Target, YceK from Lactobacillaceae: MDIKQSPVSATDEFKRRIFFALSEPGRYKIVRMLYRVGHEMGCSELNRHVEIDKSTMSYHLRTLREIGLVTTRTQGREKFVQLNVDRINAVLPGLLASL

Starting nanobody, numbered sequentially along the chain: EVQLVESGGGLVQAGGSLRLSCAASGFTFSRSVSGWYRQAPGKQRVVVASIDYDGFWTYPDSVKGRFTISRDNAKNTVYLQMNSLKPEDTAVYYCAKHDIGSSRKETHWGQGTQVTVSS

Predicted complex (target, then binder):
């Protein structure tokens, strides 16, 4: 087994960040929605489906991005967000499917 | 083996309409998401509509109100109704399907159908 498959700091630290993210109900709903659709979503569309005010959504998306759970991109006037499913599954297989 | 076949593309004038179809074969509709994506020359492939097993749908703002995804489970077919078409909608349109609830997540793609909107 090489070091990349068992690095203690990557496994423990990232798992703690996932648990931190999911402990807040709004972020839980965001992650669950992004997993459900299985592709990127526009932030306006995500906001409509999760029913969180815009400032709270922006804050949560920033938190999720800084932790490394989502990536974002901008195209024109739209901002898109996508869940890093493979990265999460690498450390907590089955977690996303249980939500 | 799973196969997805798109049809219904073509040349249409701006303001016009097209209906795309995606017929699936060799497929089990357990907990899947069906979607339509498009790719213009030199651009990345992007989602323009999705619908899941419960009928939950999504649309990016660029097509919302103009495009409608639907499905006919009896025919194992997913549709994209495109209205008020604009030249910027010109692209190859792909249908795709992925499984959310399995131990392995994989996306199946069709071969694509060309949509060209003339001004």
């Amino acid at each position: 087994m090489d070091i990349k498959q068992s690095p203690v700091s990557a496994t423990d630290e990232f798992k703690r960040r996932i648990f931190f993210a999911l402990s807040e109900p709004g972020r839980y709903k965001i992650v669950r929605m992004l997993y459900r659709v299985g592709h990127e979503m526009g932030c306006s569309e995500l906001n409509r489906h999760v029913e969180i005010d815009k400032s709270t959504m922006s804050y949560h998306l920033r938190t999720l991005r800084e932790i490394g759970l989502v990536t974002t991109r901008t195209q024109g006037r739209e901002k898109f967000v996508q869940l890093n499913v493979d990265r999460i599954n690498a450390v907590l297989p089955g977690l996303l499917a249980s939500l | 083996e799973v196969q997805l076949v798109e049809s219904g593309g073509g040349l249409v004038q701006a303001g016009g309409s097209l209906r795309l179809s995606c017929a699936a074969s060799g497929f089990t509709f357990s907990r899947s998401v069906s979607g339509w994506y498009r790719q213009a020359p030199g651009k990345q492939r992007v989602v323009v509509a999705s619908i899941d097993y419960d009928g939950f749908w999504t649309y990016p703002d660029s097509v919302k109100g103009r495009f409608t995804i639907s499905r006919d489970n009896a025919k194992n077919t997913v549709y994209l109704q495109m209205n008020s078409l604009k030249p910027e909608d010109t692209a190859v349109y792909y249908c795709a399907k992925h499984d959310i609830g399995s131990s392995r997540k994989e996306t199946h793609w069709g071969q694509g159908t060309q949509v060209t909107v003339s001004s």

All structures and binding outcomes here are computed estimates, and none has been tested experimentally.

## Mutant 1: Lys105 to Arg

In the starting design, the first parent, Lys105 of the binder's CDR3 only grazed target Gly38. Annotation on its change to Arg: predicted to be a better binder.

Arg105 lay against target Tyr35 and hydrogen-bonded to both its backbone and side chain, so longer reach probably helped. Binder framework residues 44 to 46 gained contacts at target Arg73 and Gln75, while binder Ile100 loosened its hold on target Tyr35 and Arg36. This mutant became the parent.

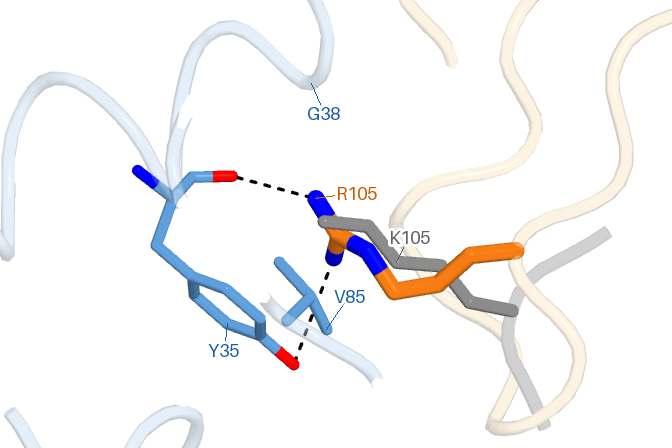
Lys105 (gray) to Arg (orange), with target Tyr35, Gly38 and Val85 in blue. Only one of the repeated predictions is pictured each time, with dashes for its possible hydrogen bonds; the text counts only contacts that most of the models share.

## Mutant 2: Thr58 to Ser

Binder Thr58, in CDR2, rested against target Glu45. A quick pass on Thr58 to Ser predicted much poorer binding.

The mutant could not be placed reliably on the target. Serine keeps the hydroxyl but lacks the methyl group, which suggested that some packing bulk was needed here.

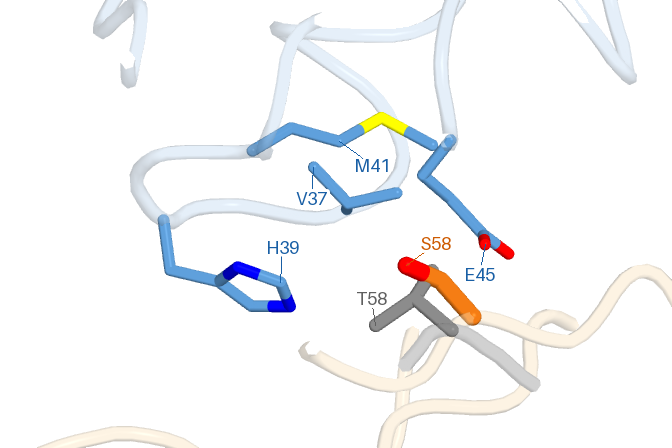
Thr58 to Ser, with target Val37, His39, Met41 and Glu45.

## Mutant 3: Phe56 to Glu

Phe56, in the binder's CDR2, sat against target Met33, Arg36, Val37 and His49. Note: Phe56 to Glu was expected to weaken the complex greatly.

No dependable binding arrangement emerged. A carboxylate was probably a poor substitute for a ring covering this largely nonpolar helical patch, even with target Arg36 nearby.

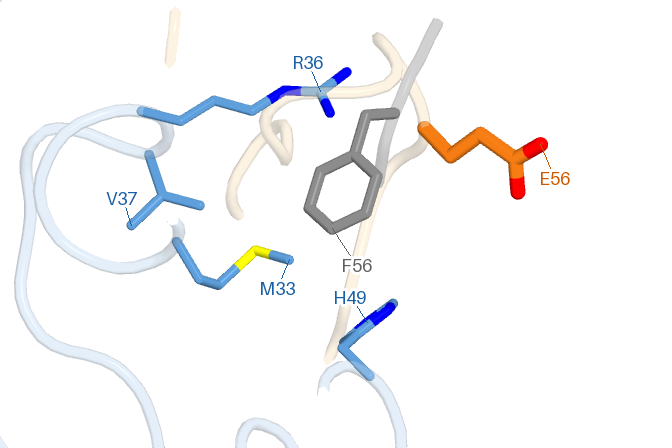
Phe56 to Glu, overlaid on the parent's pose, with target Met33, Arg36, Val37 and His49.

## Mutant 4: Arg105 to His

Binder Arg105 held target Tyr35 through packing and hydrogen bonds. The model suggested that Arg105 to His left affinity lower than before.

His105 touched target Val85 instead, and binder Arg45 and Val46 lost their contacts with target Arg73 and Gln75. The shorter side chain seemed unable to engage Tyr35.

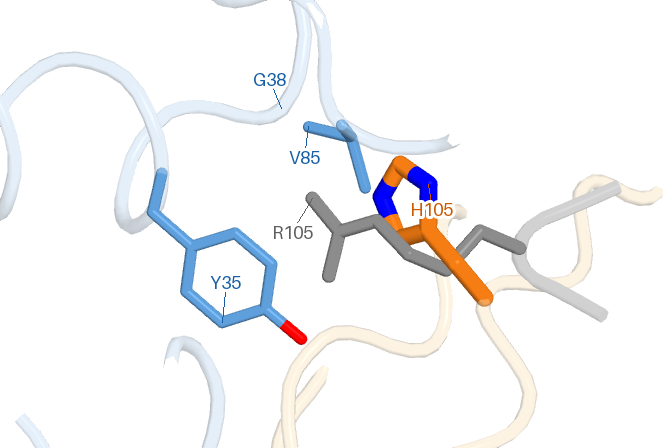
Arg105 to His, with target Tyr35, Gly38 and Val85.

## Mutant 5: Asp52 to Glu and Phe56 to Thr

In the binder's CDR2, Asp52 formed a salt bridge with target Arg36, and Phe56 covered the adjoining patch. After both edits, predicted affinity fell sharply relative to the parent.

The model gave no trustworthy complex. Glutamate may have misplaced the charge, and threonine offers far less surface than a phenyl ring, but the two effects could not be separated.

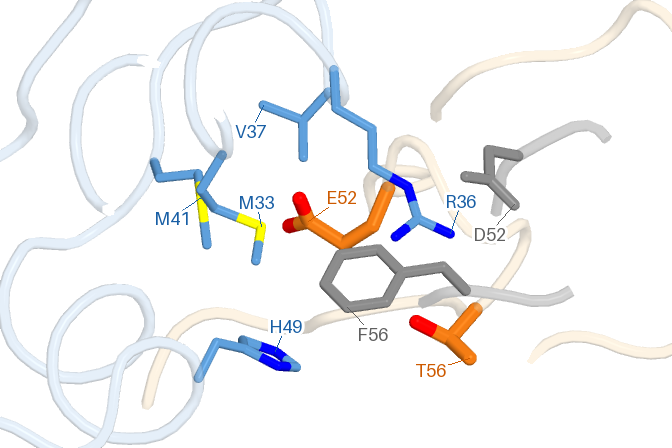
Asp52 to Glu and Phe56 to Thr, overlaid on the parent's pose, with target Met33, Arg36, Val37 and His49.

## Mutant 6: Arg105 to Asn

The parent's Arg105 tied CDR3 to target Tyr35. Annotation on its change to Asn: predicted to be a far worse binder.

The binder's placement became uncertain. Asparagine can form hydrogen bonds, but was probably too short to lie against the target's ring.

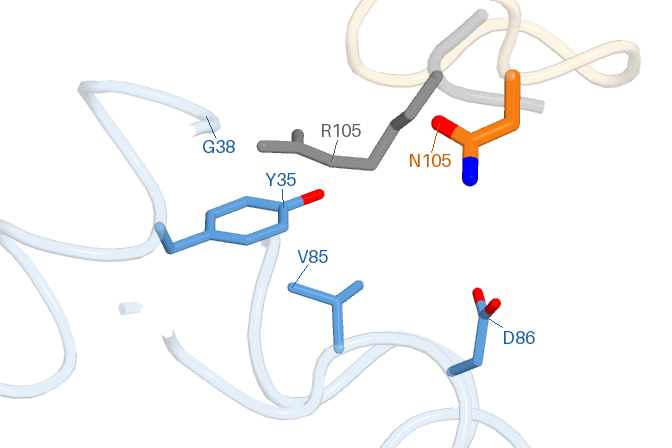
Arg105 to Asn, with target Tyr35, Gly38, Val85 and Asp86.

## Mutant 7: Thr58 to Tyr

Binder Thr58 had target Glu45 as its only steady partner. On a quick pass, Thr58 to Tyr seemed to help modelled binding.

Tyr58 spread across target His39, Met41 and Glu45 and hydrogen-bonded to the backbone of Gly42. The ring probably filled space beside this loop while the hydroxyl anchored it. Binder Lys64 gained a salt bridge with target Glu45, although binder Asp61 also approached that like charge and the framework contacts at target Arg73 and Gln75 disappeared. This mutant, carrying Tyr58 and Arg105, became the parent.

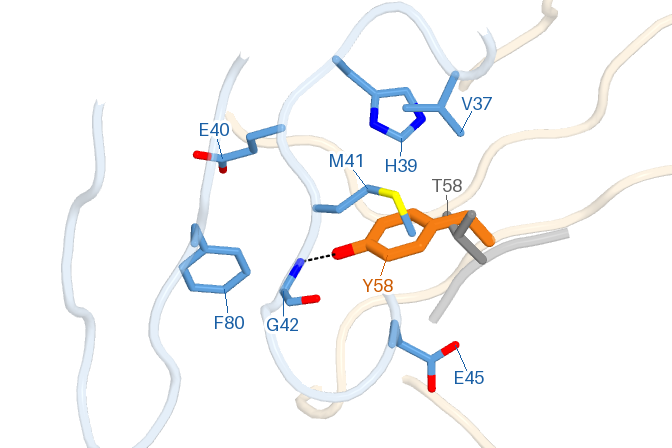
Thr58 to Tyr, with target His39, Met41, Gly42 and Glu45.

## Mutant 8: Val33 to Ala

Val33, in the binder's CDR1, leaned on target Val37. Note: Val33 to Ala was expected to weaken the complex.

Ala33 made no lasting contact. A salt bridge appeared between binder Asp54 and target Arg36, but apparently did not make up for the lost hydrophobic packing.

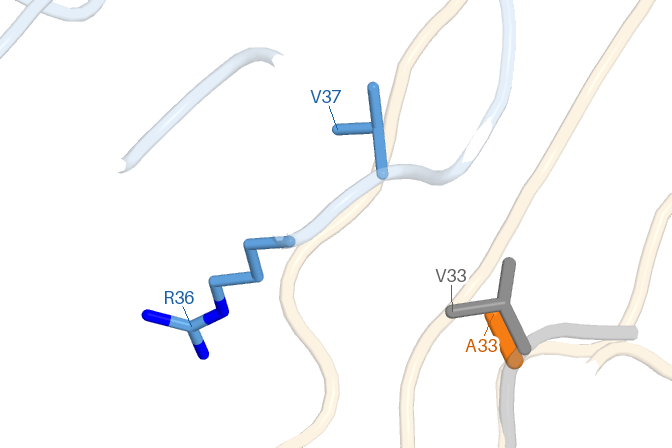
Val33 to Ala, with target Arg36 and Val37.

## Mutant 9: Arg105 to Tyr

In this parent, Arg105 lay against target Tyr35 and hydrogen-bonded to its backbone. The model suggested that Arg105 to Tyr left affinity about where it was.

Tyr105 contacted target Tyr35 and Val85, and binder His98 settled against target Gly38. Reaching Tyr35 with a large side chain therefore seemed to matter more than positive charge. The parent kept Arg105.

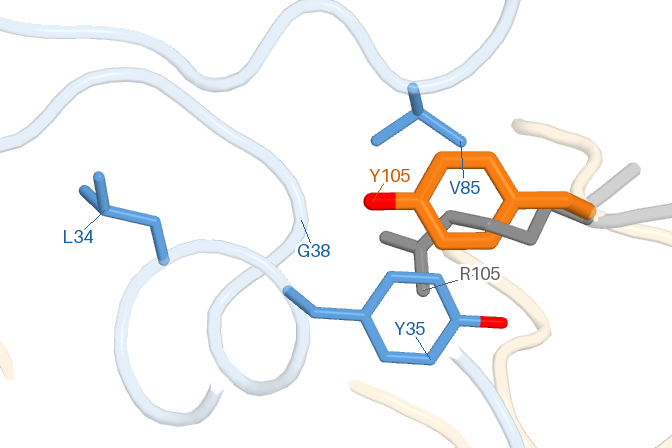
Arg105 to Tyr, with target Leu34, Tyr35, Gly38 and Val85.

## Mutant 10: Phe56 to Tyr

Binder Phe56 still covered target Met33, Arg36, Val37 and His49. Following Phe56 to Tyr, computed affinity decreased relative to the parent.

Tyr56 only brushed His49, and binder Asp54 paired with target Arg36. The patch seemed to accommodate a plain nonpolar ring, with little tolerance for an added hydroxyl.

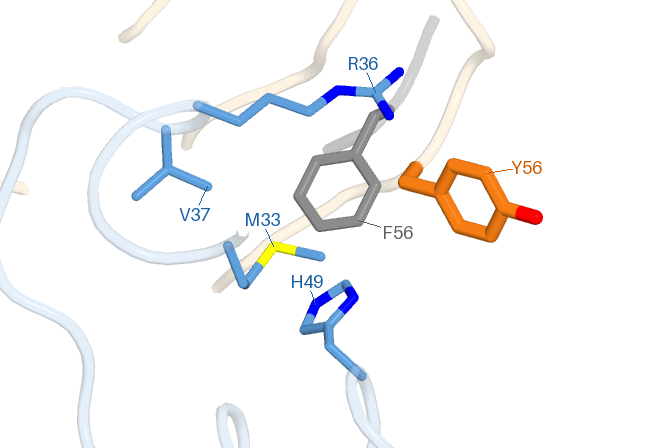
Phe56 to Tyr, with target Met33, Arg36, Val37 and His49.

## Mutant 11: Tyr58 to Trp

Binder Tyr58 spanned target His39, Met41 and Glu45 and bonded to the Gly42 backbone. Annotation on its change to Trp: expected to be a much worse binder.

No reliable pose was found. The indole was probably too wide for the site, and could not present a hydrogen-bonding group where tyrosine did.

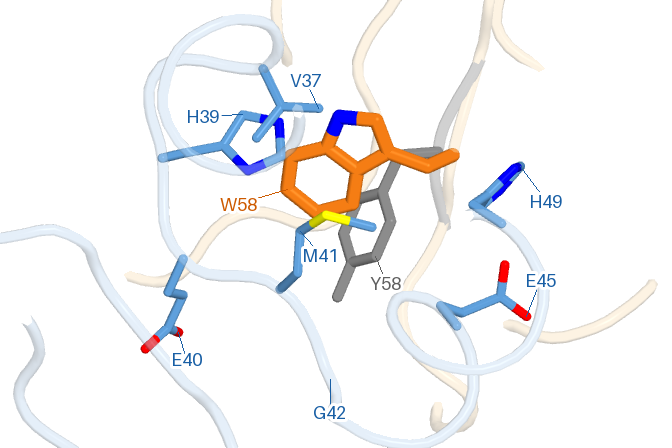
Tyr58 to Trp, overlaid on the parent's pose, with target His39, Met41, Gly42 and Glu45.

## Mutant 12: Tyr58 to Phe

The parent's Tyr58 combined ring packing with a hydrogen bond to target Gly42. A quick pass on Tyr58 to Phe predicted severe harm to binding.

The complex was no longer modelled with confidence. Only the hydroxyl had been removed, so its bond to the target backbone was probably central to the benefit of tyrosine.

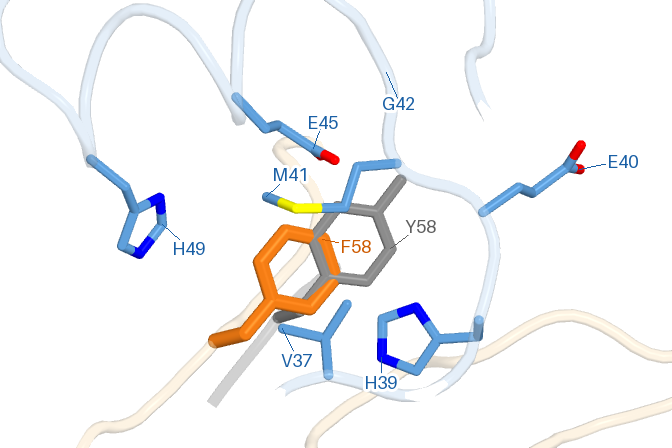
Tyr58 to Phe, with target His39, Met41, Gly42 and Glu45.

## Mutant 13: Ser50 to Glu

Ser50, in the binder's CDR2, touched and hydrogen-bonded to target His39. Note: Ser50 to Glu was expected to weaken the complex substantially.

The mutant had no well-defined position on the target. With binder Val47 and Tyr58 also flanking that histidine, there was probably little room for a longer, charged side chain.

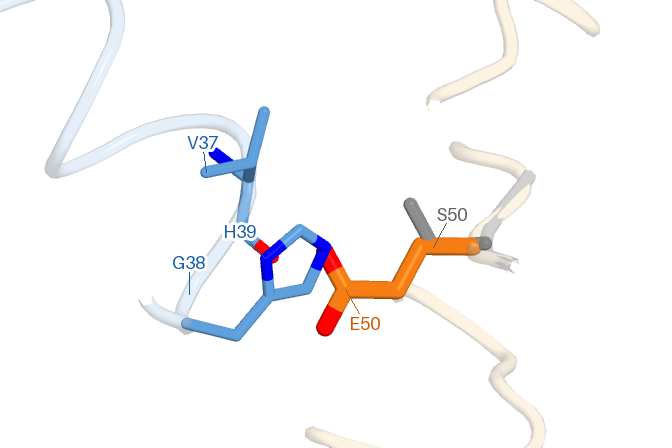
Ser50 to Glu, overlaid on the parent's pose, with target Val37, Gly38 and His39.

## Mutant 14: Tyr58 to Asp

Binder Tyr58 lay between the target's His39 loop and Glu45. The model suggested that Tyr58 to Asp left affinity far lower than before.

No credible complex resulted. Aspartate lacks both the ring and the reach of tyrosine, and may also have been repelled by target Glu45.

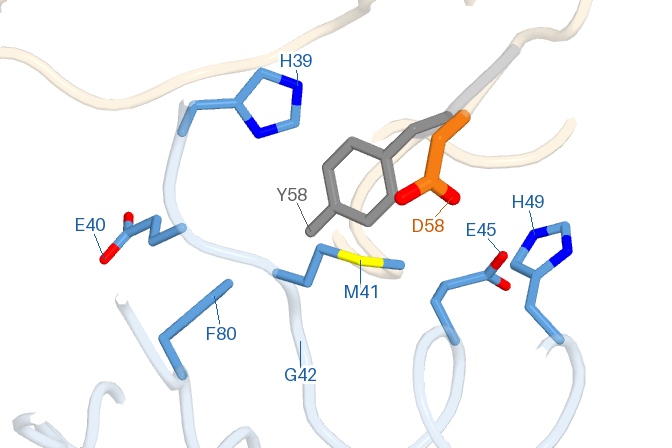
Tyr58 to Asp, overlaid on the parent's pose, with target His39, Met41, Gly42 and Glu45.

## Mutant 15: Tyr53 to Val and Ile100 to Val

Binder Tyr53, in CDR2, had no persistent target contact, and Ile100, in CDR3, just grazed target Arg36. With both changed to Val, predicted affinity increased over the parent.

Val53 likewise had no steady partner, and Val100 only skimmed target Tyr35, Arg36 and Gly38. These contacts did not explain the gain, and neither edit was tested alone. Both were carried into the new parent.

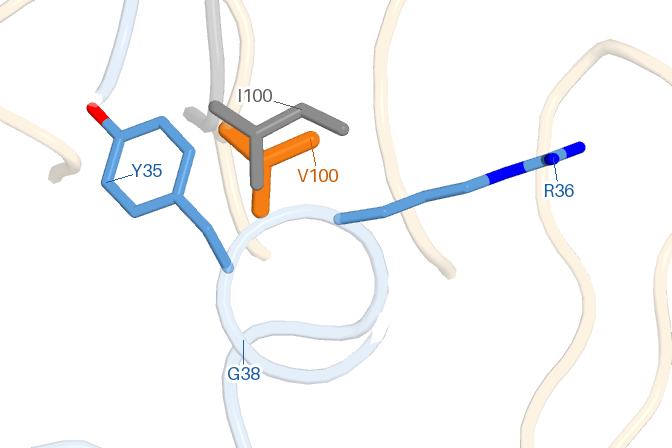
Ile100 to Val, with target Tyr35, Arg36 and Gly38.

## Mutant 16: Asp52 to Asn

Binder Asp52 was salt-bridged to target Arg36. Annotation on its change to Asn: predicted to be a worse binder.

Asn52 held no steady contact, and binder Phe56 also lost touch with target Arg36. Since the size hardly changed, the negative charge probably mattered, perhaps also by holding the arginine against the ring.

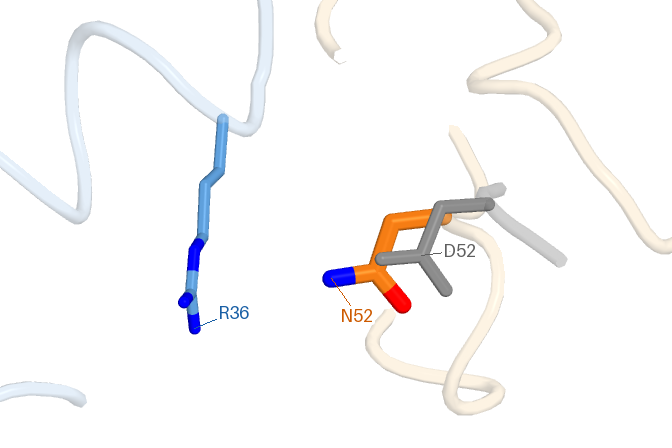
Asp52 to Asn, with target Arg36.

## Mutant 17: Ser34 to Met and Val100 to Tyr

Binder Ser34, in CDR1, had no regular target partner, while Val100 lightly touched target Tyr35, Arg36 and Gly38. On a quick pass, the paired edits seemed to hurt modelled binding badly.

Met34 gained no steady contact, and Tyr100 rested on target Arg36. Binder Ser102 and Ser103 gained backbone hydrogen bonds with target Tyr35 and Asn89. However, binder Arg105 lost a hydrogen bond to target Tyr35, and binder Gln44 left target Arg73. Tyrosine may have rearranged CDR3, or methionine may have strained the fold; neither edit could be singled out.

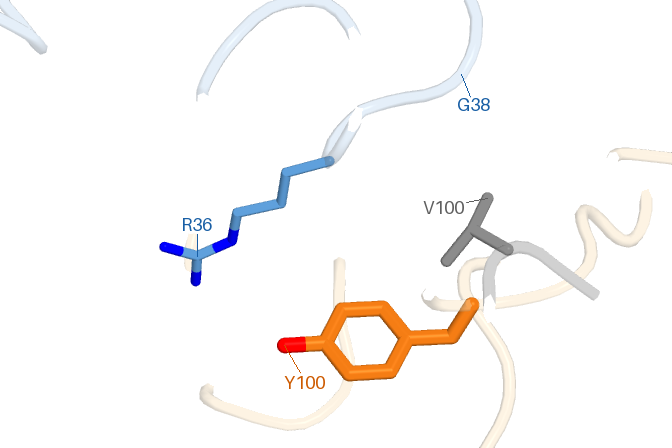
Val100 to Tyr, with target Arg36 and Gly38.

## Mutant 18: Tyr58 to Asn

Binder Tyr58 still contacted target His39, Met41, Gly42 and Glu45. Note: Tyr58 to Asn was expected to leave the complex much weaker.

The model could not settle on a pose. A neutral amide fared poorly just as aspartate had, pointing to lost shape and reach more than to charge repulsion.

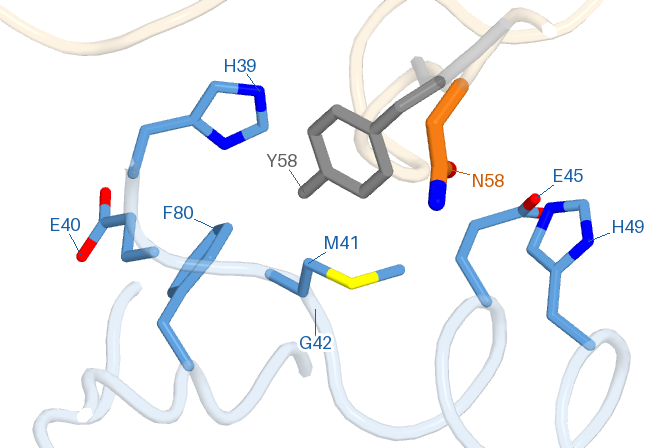
Tyr58 to Asn, overlaid on the parent's pose, with target His39, Met41, Gly42 and Glu45.

## Mutant 19: Tyr59 to Asp

Tyr59, in the binder's CDR2, made only glancing contact with target Glu45. The model suggested that Tyr59 to Asp left affinity much lower than before.

The binder shifted, and Asp59 formed a salt bridge and a backbone hydrogen bond with target Arg48, plus a hydrogen bond to target His49. Binder Arg31 and Tyr58 gained contacts too, but binder Ser50 lost target His39 and binder Gln44 lost target Arg73. The new pairing apparently came at the cost of a better overall fit.

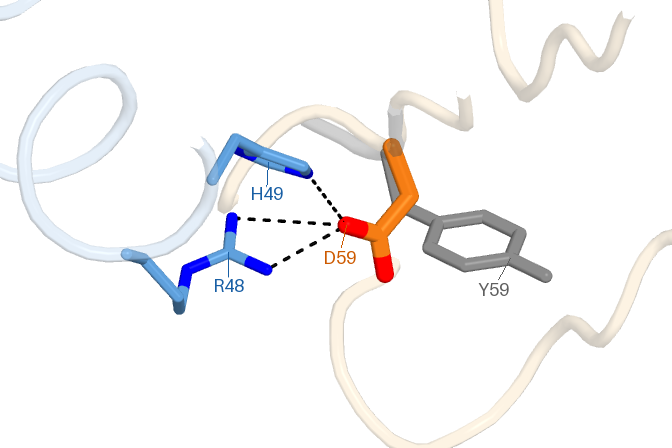
Tyr59 to Asp, with the parent overlaid on the new pose, beside target Arg48 and His49.

## Best design

Mutant 15 ranked highest overall: EVQLVESGGGLVQAGGSLRLSCAASGFTFSRSVSGWYRQAPGKQRVVVASIDVDGFWYYPDSVKGRFTISRDNAKNTVYLQMNSLKPEDTAVYYCAKHDVGSSRRETHWGQGTQVTVSS

It carried Tyr53 to Val, Thr58 to Tyr, Ile100 to Val and Lys105 to Arg. Its predicted binding was far better than the starting design's, with moderate confidence in the modelled interface.

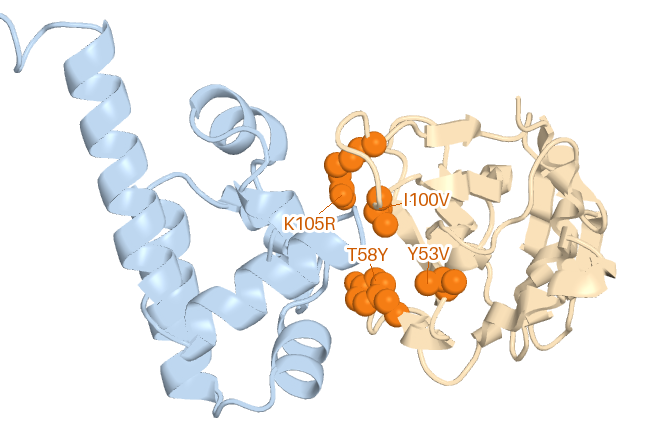
The final complex, with the target pale blue, the binder pale orange and side chains differing from the start as orange spheres.

## What the predictions favored

The binder's CDR2 carried most of the interface. The predictions favored Tyr58, with its ring along target His39, Met41 and Glu45 and its hydroxyl at the Gly42 backbone, and a nonpolar Phe56 on the helical patch around target Val37. They also favored a small, polar Ser50 at target His39 and an acidic Asp52 opposite target Arg36.

Elsewhere, the binder did best with hydrophobic Val33 against target Val37 and a side chain at 105 large enough to reach target Tyr35, either Arg or Tyr. Framework residues added support, including Pro60 on target Phe80 and Lys64 paired with target Glu45, though these were never varied. Valines at binder positions 53 and 100 were supported only as a pair.

The predictions argued against replacing binder Tyr58, even with another aromatic, adding polarity at 56, neutralizing 52, shortening 33 or 105, and placing an acid at 50 or 59. New salt bridges and hydrogen bonds did not rescue mutants that gave up these central contacts.